A binder for this site on the YokE-like PH domain-containing protein from Paenisporosarcina has to cover a chemically mixed surface. The site is made mostly of β-strands, on which aromatic and aliphatic side chains lie alongside charged ones, chiefly arginines. The problem is to bury the nonpolar parts while accommodating the charges. The binder is a nanobody (VHH), numbered sequentially along its chain, as is the target. All structures and binding effects described here are predicted by computation, and none has been measured.

Target sequence: MNKEQHAMIVYTEVERKIDFYYKLQKIATHHELTITSENVTTARTKFTLNQVLDVSYRPFSSEAGILYLHTNQGVFPFNIHSNPQTFIDTFRSFK

Starting nanobody: EVQLVESGGGLVQAGGSLRLSCVASGITSDSETMAWYRQPPGNERDWVATIVFDRTFYADSVKGRFTVSRDNAKNTLYLQMNSLEPEDTATYYCWDYEYQIWGQGTLVTVSS

Backbone model:
């Protein structure tokens, strides 16, 4: 165990593209949401820890739900399929 | 292609109300997450409100005064703004998270 803890959770993002035949394609991809004592990092953005005001979770089922990052730049949803408790506990340990 | 068009901005006196609309158009509108941002004159863009499915979230500065909602049948996002203050003067932008697109904005001016 090192002095600087980190955590990671995998989220799914649905990318929407118009293909060659003018059809909407929806492609699910997996990304990592990571946290260290300095940053919360998404596929799209690297927030400083101070920019992230809270992390919350709304379950849809026993194994799926939405994790929310509450930031000074907005609230961002992350579709997850695993238990977020370790990620949330790690975030709170840095505050 | 999906496009966002805001409307409903204008000049209003302090204490007044406005309702902004953001119509999504294009091939499909299956967006789950949309938001309102605003840019006051000479300042950076600030977050106002977000809707994710049936959940709404608000910046502290607008809580209790502004309400975000949407009508999926009309592909329209709304921002009801009540008890407007001069500090609410800004260009208001609609944003769609899933499509990563912005509207062109609608100007709201609140006079004292």
């Amino acid at each position: 165990m090192n002095k600087e803890q980190h955590a990671m959770i995998v989220y799914t993002e649905v990318e929407r593209k118009i293909d060659f035949y003018y059809k909407l394609q929806k492609i699910a991809t997996h990304h990592e949401l990571t946290i260290t004592s300095e940053n919360v990092t998404t596929a799209r953005t690297k927030f400083t820890l101070n920019q992230v005001l809270d992390v919350s979770y709304r379950p849809f089922s026993s194994e799926a739900g939405i994790l929310y990052l509450h930031t000074n730049q907005g609230v961002f949803p992350f579709n997850i399929h695993s238990n977020p408790q370790t990620f949330i506990d790690t975030f709170r340990s840095f505050k | 292609e999906v496009q966002l068009v805001e409307s409903g901005g204008g000049l209003v006196q302090a204490g007044g109300s406005l309702r902004l609309s953001c119509v999504a158009s294009g091939i499909t509108s299956d967006s789950e997450t949309m938001a309102w941002y605003r840019q006051p004159p000479g300042n950076e863009r600030d977050w106002v409100a977000t809707i994710v499915f049936d959940r709404t979230f608000y910046a502290d500065s607008v809580k209790g005064r502004f309400t975000v909602s949407r009508d999926n049948a009309k592909n329209t996002l709304y921002l009801q703004m009540n008890s407007l203050e001069p500090e609410d003067t800004a260009t208001y932008y609609c944003w769609d998270y899933e499509y990563q697109i912005w509207g062109q904005g609608t100007l709201v001016t609140v006079s004292s």

Each candidate is made from, and compared with, the best design so far, called the template. The first template is the starting nanobody.

The first candidate carries Thr50Ser in CDR2, where the threonine only grazes target Val75. Predicted binding to the target is much lower, and the variant has no reliable docked position. So light a contact does not explain so large an effect. The methyl group that serine lacks may support neighbouring binder side chains, or the β-branching may help hold the strand in shape.

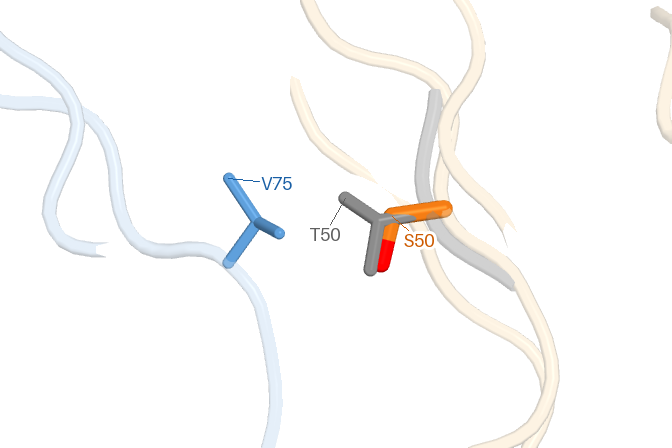
Thr50Ser is shown near target Val75, laid onto the template's pose, with the old side chain in gray, the new one in orange and target residues in blue. These views use one predicted model apiece and draw its polar contacts as dashes; a bond that most other predictions lack is treated as absent in the text.

Phe57Met changes a CDR2 residue whose ring lies against target Tyr68, His70 and Val75. For this variant, predicted affinity relative to the template falls sharply. No binding mode can be assigned with confidence. Methionine is hydrophobic but flexible, and it probably cannot replace a rigid, flat face on a patch that is itself largely made of rings.

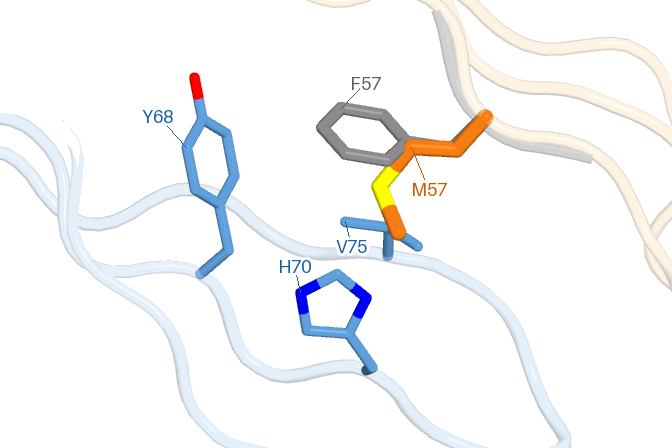
Phe57Met is superimposed on the template's pose, with target Tyr68, His70 and Val75.

Phe57Leu puts a branched aliphatic side chain in place of the same ring, over target Tyr68, His70 and Val75. The computed outcome, with the template as the point of comparison, is a large loss. The placement of the nanobody is again uncertain. Leucine is shorter than phenylalanine and is not planar, which suggests that hydrophobicity without the right shape is insufficient here.

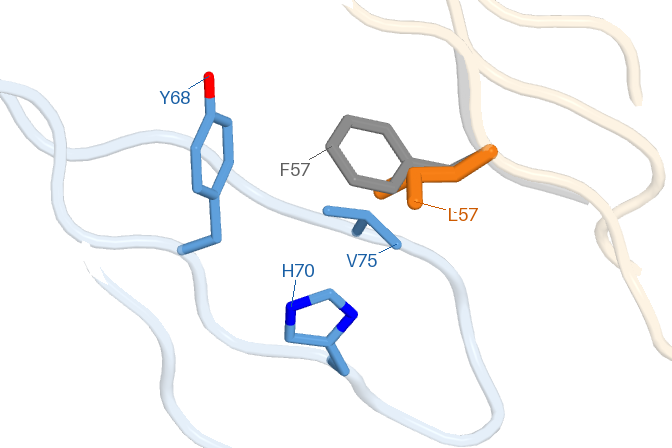
Phe57Leu is laid onto the template's pose beside target Tyr68, His70 and Val75.

Phe57Ser exchanges the ring that covers those target residues for a small polar group. The edit is predicted to reduce binding greatly, and it yields no dependable complex. Serine probably leaves most of the patch uncovered, and any hydrogen bond from its hydroxyl is unlikely to repay the lost packing.

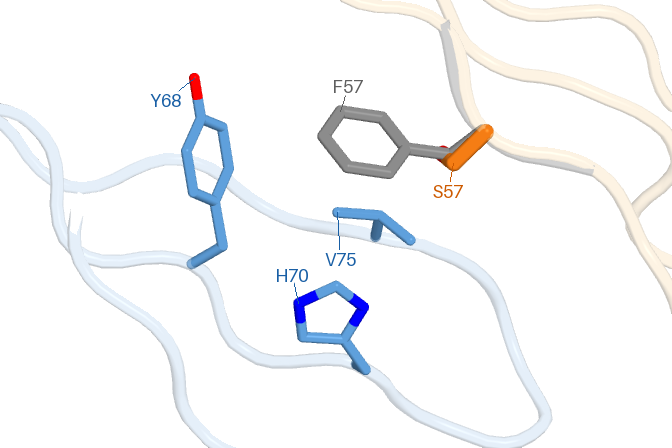
Phe57Ser is overlaid on the template's pose, with target Tyr68, His70 and Val75 drawn.

Phe53Asp alters another CDR2 aromatic, which rests on target Ile66. Modelled binding is far lower, with no well-defined arrangement of the two proteins. A likely reason is that a carboxylate is costly to strip of water and gains nothing in return from an isoleucine side chain.

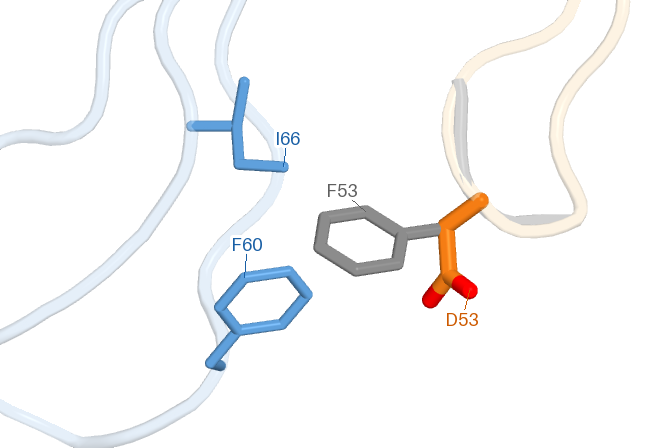
Phe53Asp is placed on the template's pose near target Phe60 and Ile66.

Phe57Gly removes the whole side chain that meets target Tyr68, His70 and Val75. Predicted affinity falls steeply, and the docking is unreliable. Glycine offers no side-chain packing and may also loosen the backbone. Since methionine, leucine and serine fare similarly, the simplest inference is that the missing aromatic ring accounts for the effect.

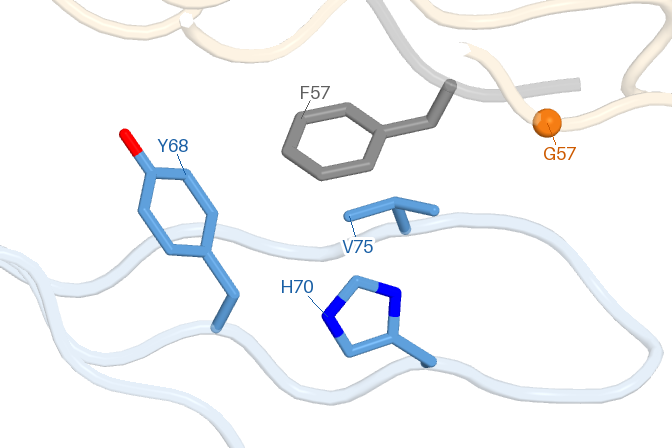
Phe57Gly is shown with target Tyr68, His70 and Val75.

Thr33Gly is in CDR1, where the threonine sits against target Pro77. The predicted outcome is a heavy loss, and the model cannot place the variant with confidence. Threonine presumably supplies a compact surface for the proline ring while restraining the end of the loop, and glycine would give up both roles.

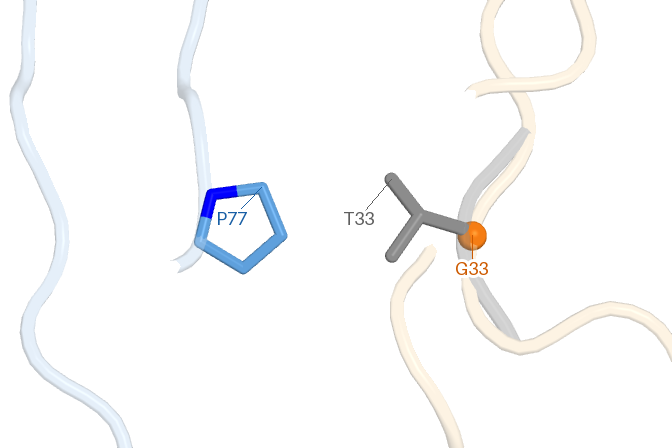
Thr33Gly is superimposed on the template's pose next to target Pro77.

Tyr99Leu edits CDR3 at a tyrosine that lies along target Arg16. It does essentially nothing to computed binding, and the template is unchanged. The leucine makes no persistent contact with the target. Aromatic rings often pair well with arginine, but this particular pairing appears to contribute little.

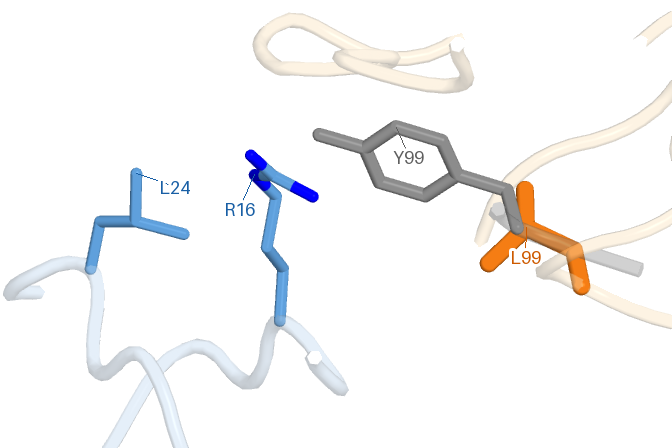
Tyr99Leu is shown with target Arg16 and Leu24.

Phe53Tyr adds a hydroxyl to the CDR2 ring that contacts target Ile66. Predicted binding is higher, and this candidate becomes the template. The tyrosine still rests on Ile66 and shows no new hydrogen bond, so the contacts do not explain the gain. Taken with Phe53Asp, the result suggests that the position accepts a polar tip as long as the ring remains to cover the isoleucine.

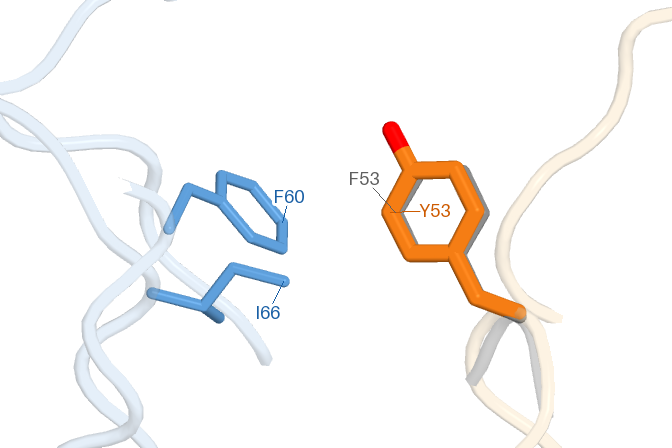
Phe53Tyr is shown beside target Phe60 and Ile66.

Tyr99Trp enlarges the CDR3 aromatic, which in the new template touches target Arg16 and Leu24. Modelled affinity stays level, and the edit is not carried forward. The tryptophan keeps those contacts and also reaches target Ile18. As with leucine, the amount of contact changes without a matching change in outcome, which suggests that this position is peripheral.

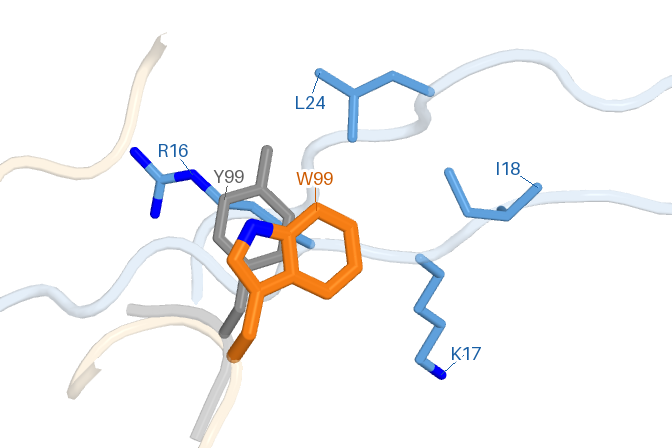
Tyr99Trp is shown with target Arg16, Lys17, Ile18 and Leu24.

Tyr97Val replaces a CDR3 tyrosine that hydrogen-bonds to target Glu13 and lies against target Arg44 and Phe76. The computed outcome is a large loss, with no trustworthy pose for the variant. Valine is short and branched, and it lacks both the ring and the hydroxyl. It probably cannot reach across to the target, although this edit alone does not show which feature of tyrosine matters.

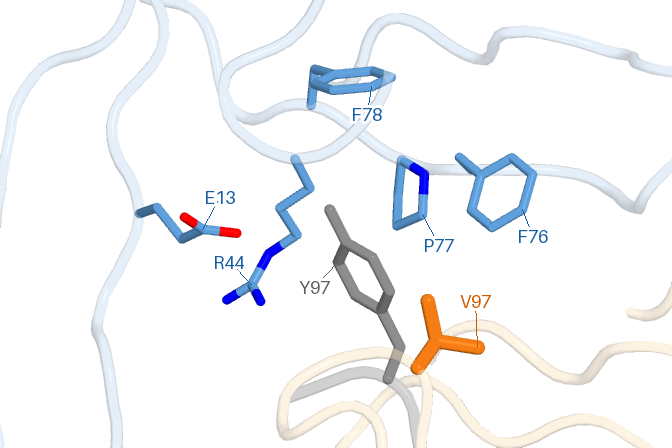
Tyr97Val is laid onto the template's pose among target Glu13, Arg44, Phe76, Pro77 and Phe78.

Arg55Trp concerns a CDR2 arginine that contacts target Arg58 and Tyr68, bringing its positive charge close to that of Arg58. The edit is predicted to weaken binding greatly, and no convincing complex emerges. Removing a like charge is therefore not enough in itself. The bulky, rigid indole may not fit where the flexible arginine does, or it may distort the CDR2 turn.

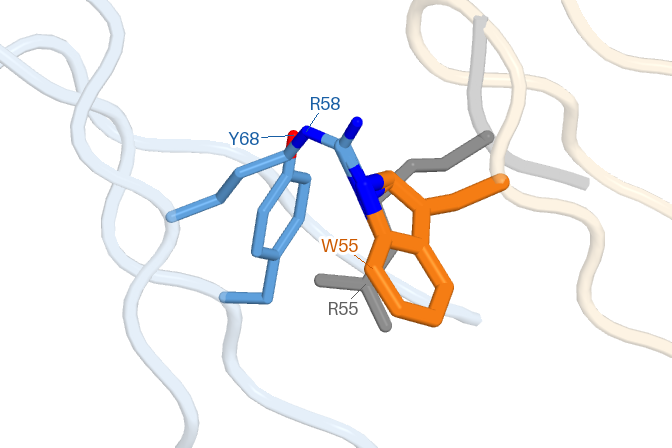
Arg55Trp is shown with target Arg58 and Tyr68.

Arg55Asp reverses the charge of the same residue, next to target Arg58 and Tyr68. Predicted binding is higher, and the candidate becomes the template, now carrying Phe53Tyr/Arg55Asp. The aspartate stays in contact with both target residues, forming a salt bridge with Arg58 and a hydrogen bond with Tyr68. Elsewhere, binder Asp54 loses its own salt bridge to Arg58, and binder Asp30 stops packing against target Arg16. The net gain probably arises because a small side chain, unlike tryptophan, fits the space while turning repulsion into attraction.

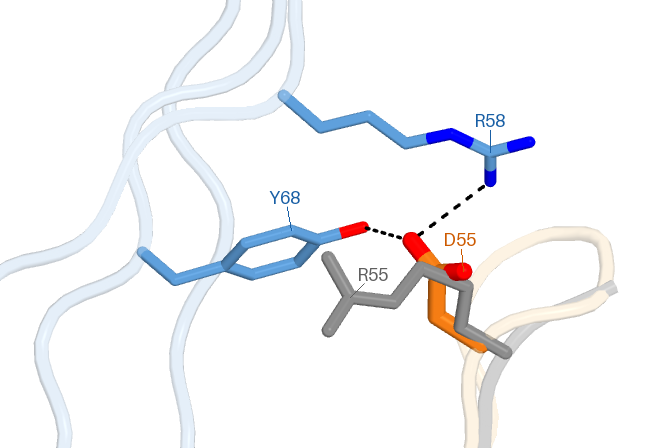
Arg55Asp is shown beside target Arg58 and Tyr68.

Tyr97His substitutes a smaller ring for the CDR3 tyrosine, which in this template hydrogen-bonds to target Glu13 and contacts target Phe76. Computed affinity stays about level, so the template keeps tyrosine. The histidine gives up those contacts and settles against target Pro77, while binder Tyr53 gains contact with target Phe60. The Glu13 hydrogen bond thus seems dispensable. The contrast with valine suggests that a flat ring is the useful feature, though the new Tyr53 contact may also compensate.

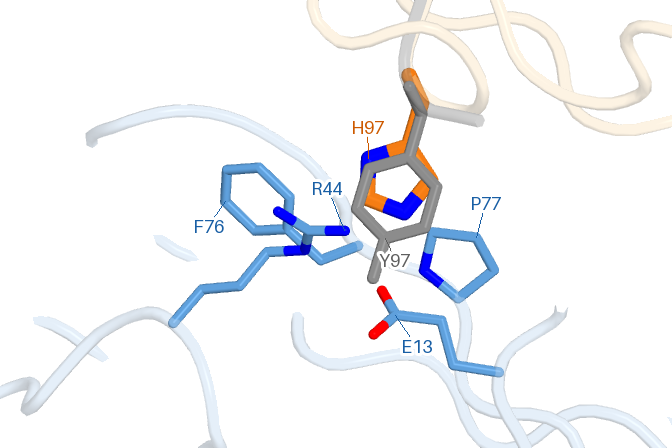
Tyr97His is shown with target Glu13, Arg44, Phe76 and Pro77.

Thr28Ile changes a CDR1 residue that has no lasting contact with the target. The predicted outcome is a wash, and the template stands. Isoleucine does not engage the target either, so its added nonpolar surface presumably remains unburied.

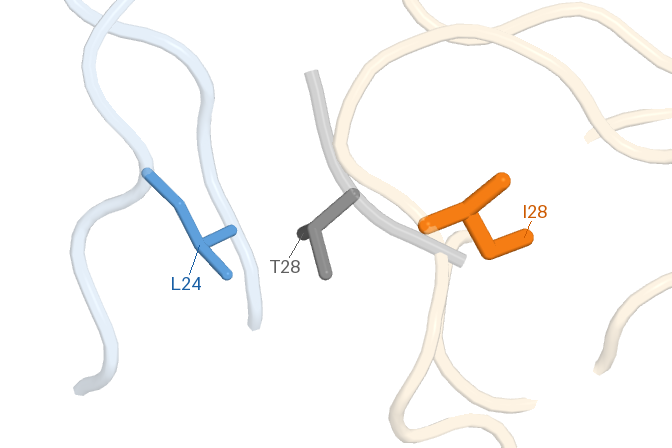
Thr28Ile is shown with target Leu24.

Thr28Lys places a long, positively charged side chain at the same non-contacting position. It leaves modelled binding essentially unchanged and is not adopted. The lysine also finds no stable partner on the target. Similar results for polar, hydrophobic and charged residues suggest that this side chain mostly faces solvent.

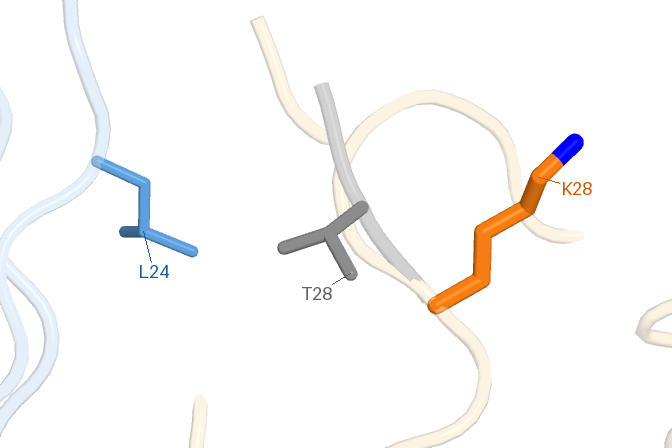
Thr28Lys is shown with target Leu24.

Tyr99Glu introduces an acid where the CDR3 tyrosine lies along target Arg16. Predicted binding is steady, and the tyrosine is retained. The glutamate forms a salt bridge with Arg16, while neighbouring binder Glu98 loses its contact with that arginine. The changes may cancel, and an exposed salt bridge is often worth little. Unlike Arg55Asp, this edit also has no like-charge repulsion to relieve.

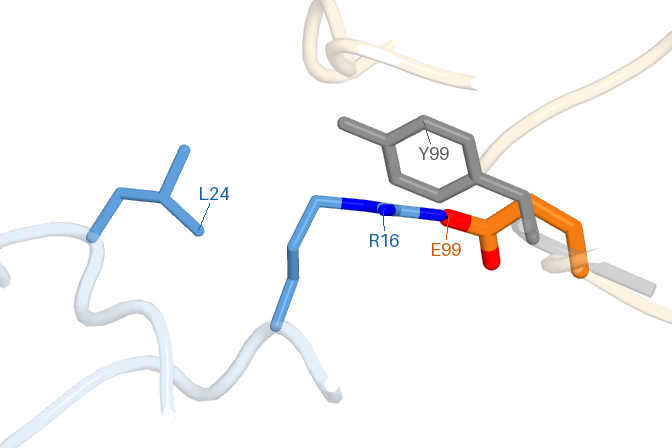
Tyr99Glu is shown with target Arg16 and Leu24.

The best design overall is Phe53Tyr/Arg55Asp. Its predicted binding is far better than that of the starting nanobody, and its interface is modelled with confidence.

Final nanobody: EVQLVESGGGLVQAGGSLRLSCVASGITSDSETMAWYRQPPGNERDWVATIVYDDTFYADSVKGRFTVSRDNAKNTLYLQMNSLEPEDTATYYCWDYEYQIWGQGTLVTVSS

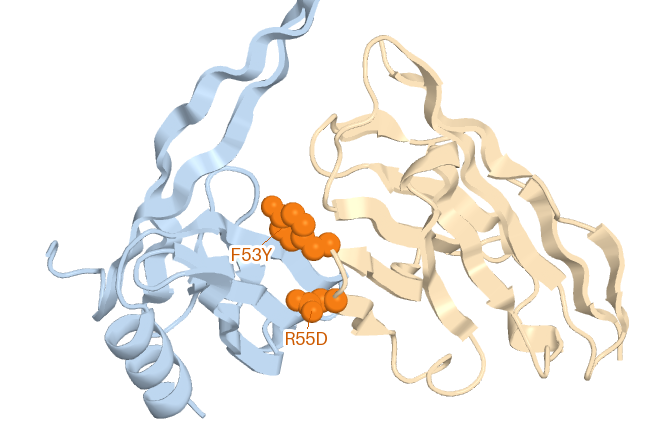
The whole final complex is shown with the target in pale blue, the binder in pale orange and the side chains of Phe53Tyr/Arg55Asp as orange spheres.

The predictions favor a binder that covers the target's strands with rings and meets target Arg58 with a small acid. CDR2 carries much of this interface, through Phe57 over target Tyr68, His70 and Val75, an aromatic at position 53 on target Ile66 (tyrosine in preference to phenylalanine), and Asp55 against target Arg58 and Tyr68. They also favor keeping binder Thr33 against target Pro77, keeping binder Thr50 despite its slight contact, and having a tyrosine or histidine ring at binder position 97, near target Phe76 and Pro77.

Other modelled contacts persist but are untested by edits. These include binder Trp47 on target Gln73, Gly74 and Val75, binder Tyr37 hydrogen-bonded to the Gln73 backbone, binder Val52 on target Tyr68 and Pro77, binder Trp95 on target Phe76, and binder Asp30 paired with target Arg16 and Lys26.

The predictions disfavor non-aromatic replacements at binder positions 53, 57 and 97, trimming either Thr33 or Thr50, and a positive charge or a bulky indole at position 55. Binder positions 28 and 99 tolerate varied chemistry, and the added packing or salt bridge at position 99 brings no predicted advantage.